Engineer: The target is a PqqD family protein from Bacillaceae: MDKYIRNEQYDVTTNFDNEWIILNTDRFTVTKINDIGGFCWTLLKQPQSVHTLTQAIKQEYVEVNESIEKDIHHFLSELLTLNLINYAS

The starting design is a 72-residue minibinder: QIEVSDSPFGIRWDLGARYRRYAHLLSPEAHRRLRRAFRRAIRRARSVEAGAREFLREQERIIREDLRRQGQ

The predicted pose of the binder on its target:
Amino acid sequence: MDKYIRNEQYDVTTNFDNEWIILNTDRFTVTKINDIGGFCWTLLKQPQSVHTLTQAIKQEYVEVNESIEKDIHHFLSELLTLNLINYAS
Amino acid sequence: QIEVSDSPFGIRWDLGARYRRYAHLLSPEAHRRLRRAFRRAIRRARSVEAGAREFLREQERIIREDLRRQGQ
Repeated sequence: MDKYIRNEQYDVTTNFDNEWIILNTDRFTVTKINDIGGFCWTLLKQPQSVHTLTQAIKQEYVEVNESIEKDIHHFLSELLTLNLINYAS
Repeated sequence: QIEVSDSPFGIRWDLGARYRRYAHLLSPEAHRRLRRAFRRAIRRARSVEAGAREFLREQERIIREDLRRQGQ
């Protein structure tokens, strides 16, 4: 079970009124993420797996799409590609 | 000039294409100024789009000034 953690050099976050914004100052990218993505991003300050993120979302949100686990996996893959997170172990 | 990516959890803007073209020519000071200008433009803007436009203007200016200062 893979665990992931935020890349500290990209830990600059700016929140515009109800928006989660992640700044990568090395590549000059801005990542605006939605509410559930922002919740995951906050949790990724500590090592997380697809499973632990899925459980946390189910605990925090009343109605969760059946595909949420697959969506989280896809999201983490994108963050890895962008160098915003790394494997934790 | 701006690459935009869409996903189920968010949107990404890549504002660094021009920077990457010139990065190897820029002074250490220019790199620091660019990072500072980036944070300032995005943090102060009312929207990501507005901040991106402001940074692209600042990016061009900082790059041009640094190269000129070096007699290039």

How does it sit?

Analyst: All structures and binding outcomes here are computer predictions, not measurements. The binder's second strand and flanking loops form backbone hydrogen bonds with target Phe28, Val30, Lys32 and Asn34. Binder Phe9 nestles among target Ile36, Gly37, Ile68, Asp71, Ile72 and Phe75, while the binder's helices cover target Leu23, Thr25, Phe28 and Val30.

Engineer: What happens with Ile11Thr and Gln59Met? Ile11 shares a backbone hydrogen bond with target Lys32, and Gln59, in the third helix, has no lasting target contact.

Analyst: This variant ranks higher and becomes the template. Thr11 keeps the bond and Met59 stays off the target. The contacts don't explain the gain, and neither mutation can take sole credit.

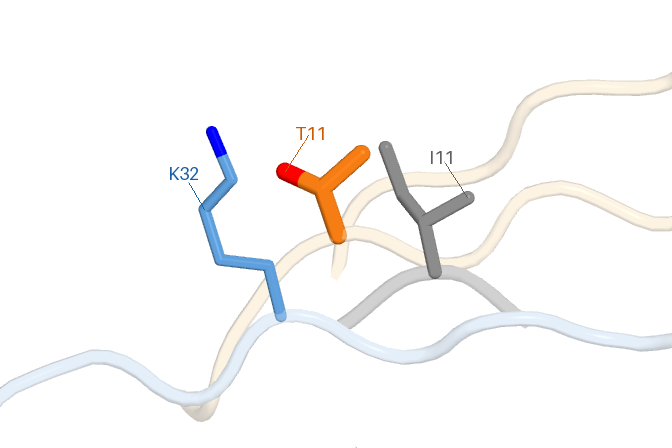
Ile11Thr beside target Lys32, with the old side chain gray, the new one orange and target residues blue. In every panel, a dashed line is a polar contact in that particular model; some don't hold up in repeat predictions, and the text doesn't count them.

Engineer: And Pro8Tyr with Phe9Tyr? Both loop residues bond to target Asn34 through the backbone; Pro8 touches target Asp71, and Phe9 occupies its pocket.

Analyst: The ranking is about level, so the template stays. Both tyrosines keep most of those contacts, though Tyr9 loses target Ile68, and binder Ser7 gains a hydrogen bond to target Glu78.

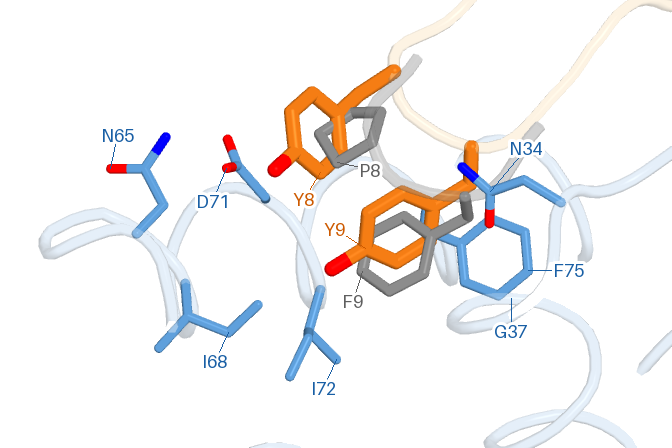
Phe9Tyr and Pro8Tyr near target Asn34, Ile68, Asp71 and Phe75.

Engineer: How about Phe9Ile with Phe38Val? Besides the pocket residue, that changes a second-helix ring lying against target Leu23, Thr25, Phe28, Thr29 and Val30.

Analyst: Predicted binding hardly changes. Ile9 holds the Asn34 bond but touches only Asp71 and Phe75 in the pocket, and Val38 loses Thr29 and Val30. Smaller hydrophobic side chains seem tolerable here, at least together.

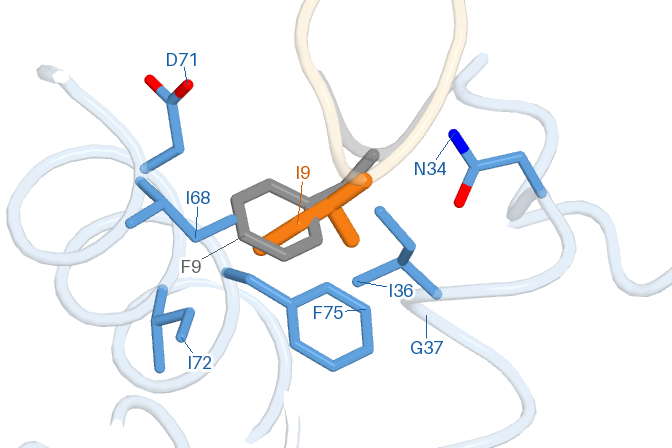
Phe9Ile among target Asn34, Ile36, Ile68, Asp71 and Phe75.

Engineer: What about Phe38Met alone, on that same Leu23-to-Val30 patch?

Analyst: It is computed to be neutral. Met38 retains target Thr25, Phe28 and Thr29 while releasing Leu23 and Val30, which suggests that an aromatic ring is optional here.

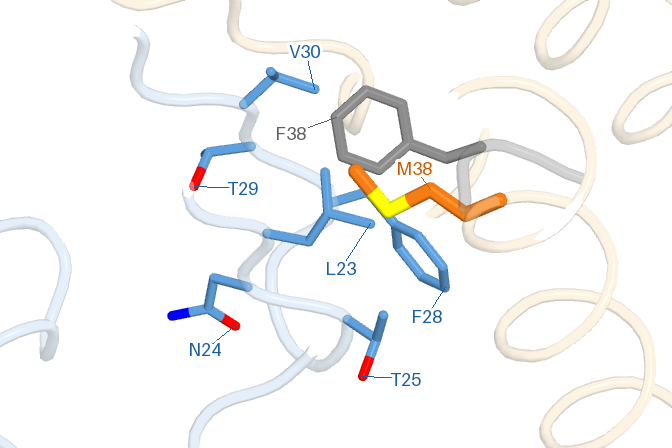
Phe38Met facing target Leu23, Thr25, Phe28, Thr29 and Val30.

Engineer: Asp14, in the second strand, rests against target Thr29. What does Asp14Thr do?

Analyst: It ranks much the same. Thr14 still meets Thr29, though binder Leu15 loses side-chain contact with target Phe28. The negative charge appears dispensable.

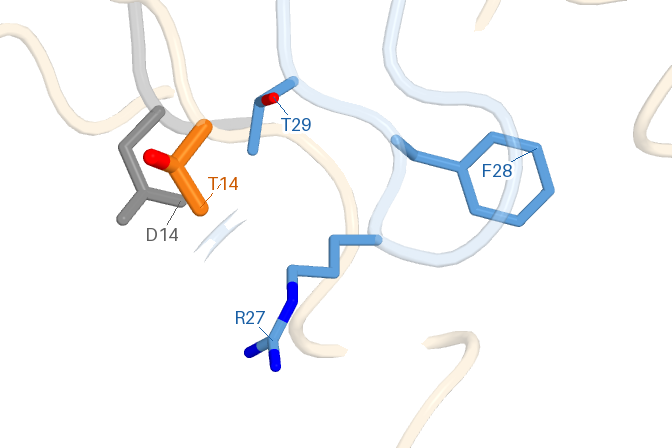
Asp14Thr near target Arg27, Phe28 and Thr29.

Engineer: Arg12, on the same strand, also touches target Thr29. How does Arg12His fare?

Analyst: It is predicted to bind better and joins the template. His12 forms a hydrogen bond with target Thr31 and contacts Leu82. Binder Pro8 also reaches target His74, giving up its Asn34 bond. A compact ring that offers both hydrogen bonding and a flat face probably suits this mixed surface better than flexible arginine.

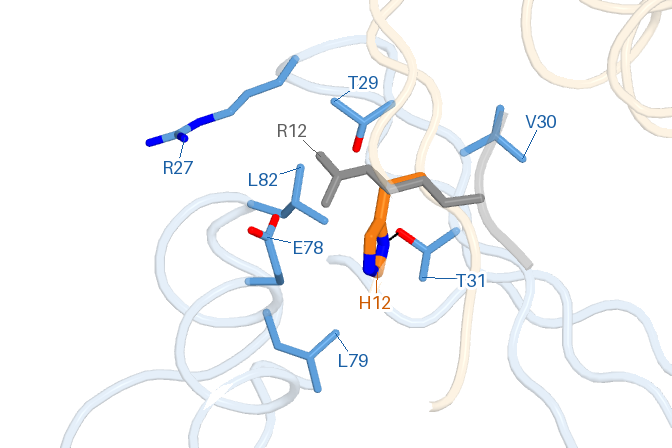
Arg12His beside target Thr29, Thr31 and Leu82.

Engineer: Gly16, in the first helix, only grazes target Arg27 and Phe28. What of Gly16Ser?

Analyst: The ranking holds steady. Ser16 brushes the same residues just as lightly, so a small side chain seems to fit without adding anything.

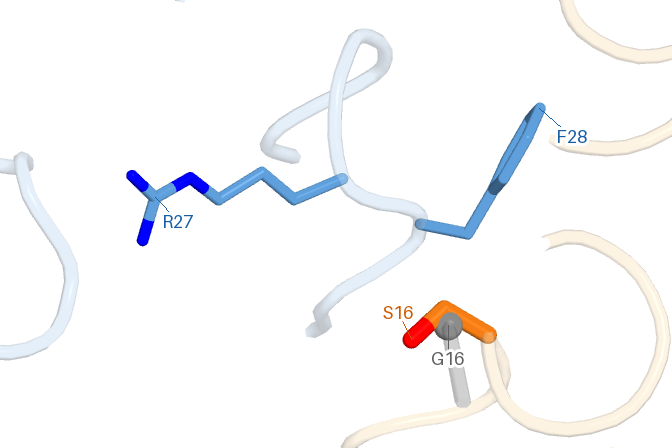
Gly16Ser next to target Arg27 and Phe28.

Engineer: Ser7, in the first strand, lies against target Glu78. What is the prediction for Ser7Leu?

Analyst: It is expected to help, and it is carried forward. Leu7 contacts both Glu78 and Leu82, while binder Pro8 moves from target Asp71 onto Phe75. Leucine likely covers a hydrophobic part of the target helix that serine is too short to reach.

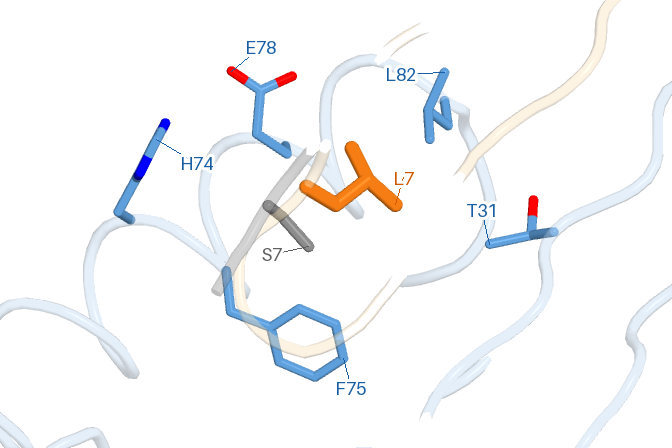
Ser7Leu near target His74, Phe75, Glu78 and Leu82.

Engineer: Pro8 now sits against target His74 and Phe75. What happens with Pro8Ala?

Analyst: That variant ranks lower. Ala8 merely skims target Ile33 and Asn34, Leu7 leaves Glu78 and Leu82, and Phe9 loses its backbone bond. Binder Ile2, Val4 and Asp6 instead find target Tyr61, Ile68 and Asn34. Proline's rigidity may hold this stretch in place in the present template, although the earlier one accepted Pro8Tyr alongside Phe9Tyr.

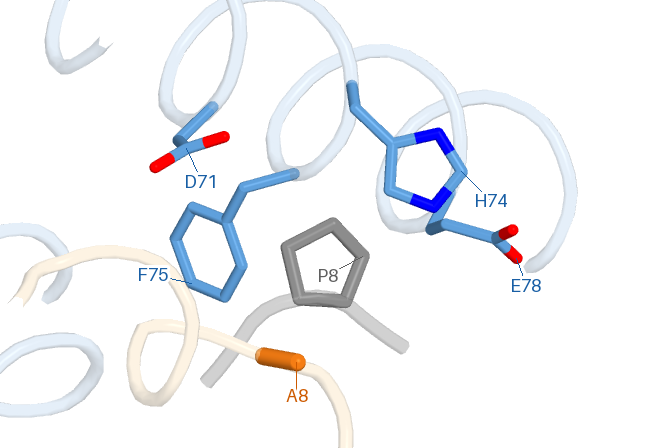
Pro8Ala near target Asp71, His74, Phe75 and Glu78.

Engineer: And Gly16Leu, where the glycine has only glancing contact with target Arg27 and Phe28?

Analyst: It is computed to be unfavorable. Leu16 does gain contact with Phe28, so the contacts alone don't account for the drop. Since serine is tolerated, there may be room only for a small residue.

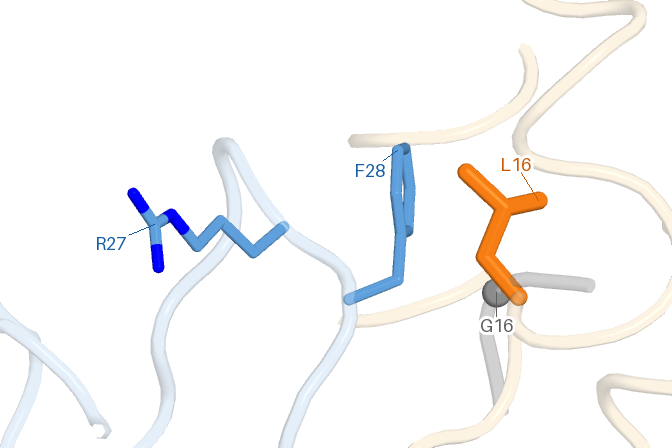
Gly16Leu beside target Arg27 and Phe28.

Engineer: What about Pro8Tyr with Trp13Tyr? Pro8 touches target His74 and Phe75; Trp13, in the second strand, bonds to the backbone of target Val30 and lies across Val30 and Lys32.

Analyst: The pair is predicted to bind far worse. The pose shifts, Tyr8 has no stable contact, and Tyr13 keeps Val30 but loses Lys32. Leu7 and Phe9 suffer the same losses as with Pro8Ala, which hints at proline's removal, but the smaller ring at 13 could contribute too.

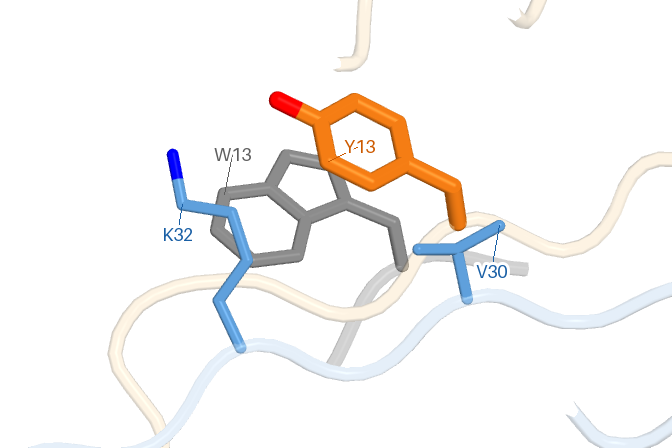
Trp13Tyr beside target Val30 and Lys32.

Engineer: Leu7 contacts target Glu78 and Leu82. How does Leu7Arg compare?

Analyst: It ranks far lower. Arg7 forms a salt bridge with Glu78 but loses Leu82, and binder Pro8 comes away from target His74 and Phe75. An exposed charge pair apparently cannot replace that hydrophobic contact, consistent with leucine also outranking serine.

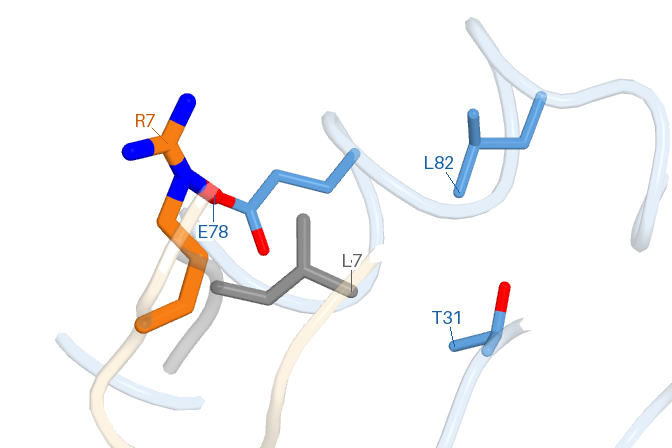
Leu7Arg near target Thr31, Glu78 and Leu82.

Engineer: Arg35, in the second helix, leans on target Thr25 and Phe28. What does Arg35Tyr bring?

Analyst: Little changes in the ranking. Tyr35 keeps Thr25 and loses Phe28, so neither that contact nor the positive charge looks essential.

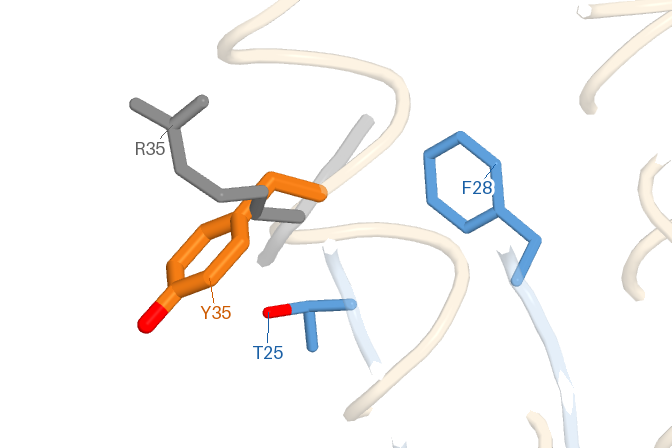
Arg35Tyr facing target Thr25 and Phe28.

Engineer: Consider Arg20Pro with Phe38Trp. Arg20, in the first helix, hardly reaches target Arg27, while Phe38 covers the patch from target Leu23 to Val30.

Analyst: Together they are expected to hurt greatly. Pro20 makes no persistent target contact. Trp38 keeps the patch and adds a hydrogen bond to Thr25, though binder Arg39 loses its contact there. Proline may disrupt the helix, or tryptophan may crowd the interface; this variant cannot separate the two.

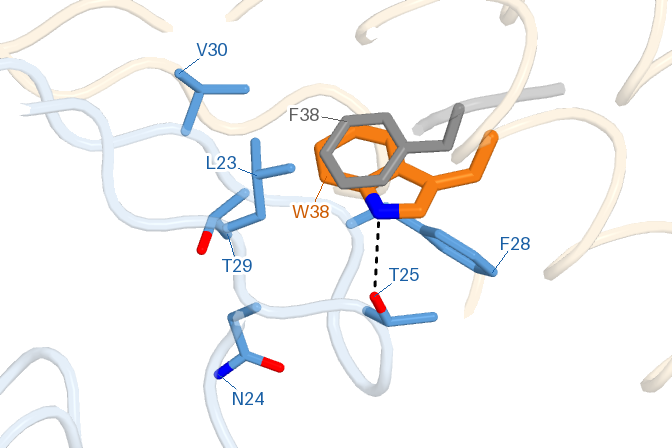
Phe38Trp against target Leu23, Thr25, Phe28, Thr29 and Val30.

Engineer: Arg39, in the second helix, forms a salt bridge with target Asp11 and touches Thr25. What about Arg39Leu?

Analyst: The computed effect is negligible. Leu39 gives up the bridge, keeps Thr25 and reaches target Leu23. The added hydrophobic contact may offset the lost charge pair.

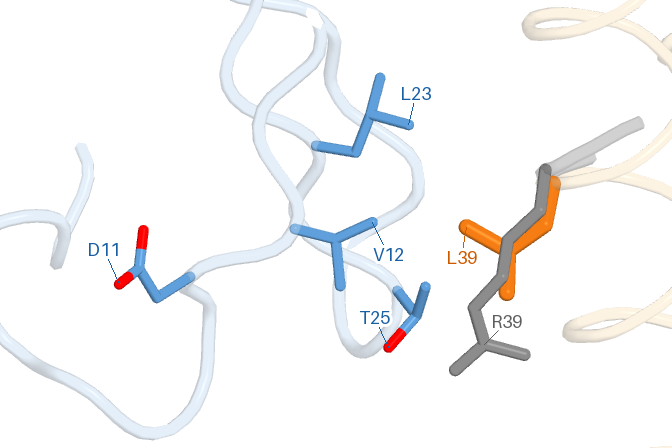
Arg39Leu near target Asp11, Leu23 and Thr25.

Engineer: And Phe9Leu? Phe9 still bonds to target Asn34 and fills the pocket between Ile36 and Phe75.

Analyst: It is predicted to bind worse. Leu9 loses the backbone bond and lies against target Thr31, Ile33 and Phe75, while binder Pro8 loses Phe75. Tyrosine and isoleucine both kept that bond, in paired mutations on an earlier template, so the trouble is probably the displaced loop more than the missing ring.

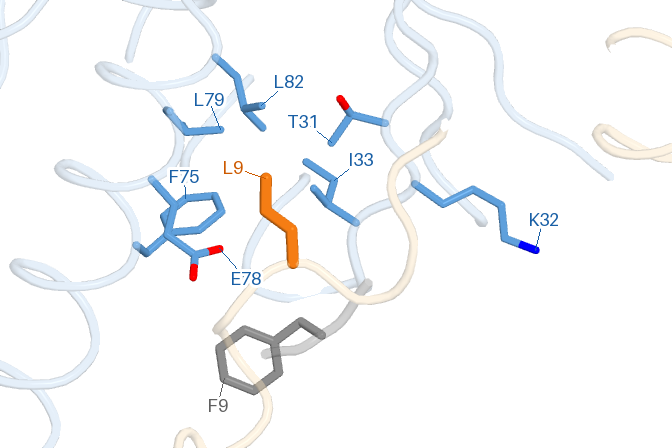
Phe9Leu, with the old binder overlaid on the new pose, near target Thr31, Ile33 and Phe75.

Engineer: Which design comes out best overall?

Analyst: The one carrying Ser7Leu, Ile11Thr, Arg12His and Gln59Met. It ranks far higher than the start, with a confidently predicted interface: QIEVSDLPFGTHWDLGARYRRYAHLLSPEAHRRLRRAFRRAIRRARSVEAGAREFLREMERIIREDLRRQGQ

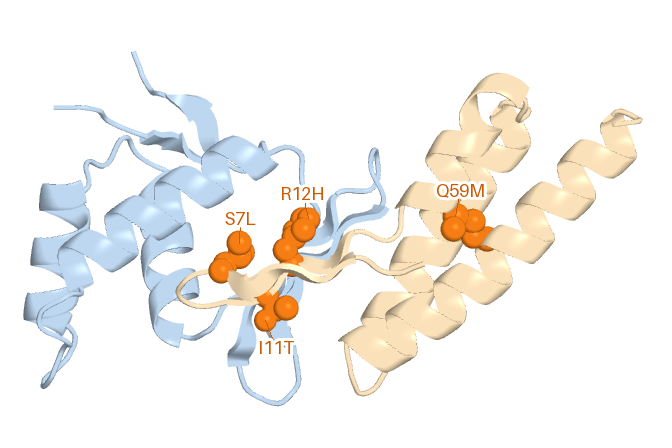
The final complex, target pale blue and binder pale orange, with side chains that differ from the start as orange spheres.

Engineer: So what does this target want from a binder?

Analyst: The predictions favor a strand paired with the target's backbone from Phe28 to Asn34, with hydrophobic cover on both sides. On the target's helical side, they favor binder Leu7 against Leu82, a rigid Pro8 against His74 and Phe75, and Phe9 seated in the pocket with its backbone bond intact. Along the strand, compact His12 suits target Thr31 and Leu82. Trp13 is best left across target Val30 and Lys32, though it is never changed alone.

Over target Leu23, Thr25 and Phe28, the binder's second helix is more forgiving: position 38 accepts several hydrophobic side chains, and 35 and 39 need no charge. The predictions argue against arginine at 7, alanine at 8, leucine at 9 and bulk at 16, and against the pairs Pro8Tyr with Trp13Tyr and Arg20Pro with Phe38Trp. Above all, they favor keeping binder residues 7 to 9 seated together, even over gaining a new salt bridge.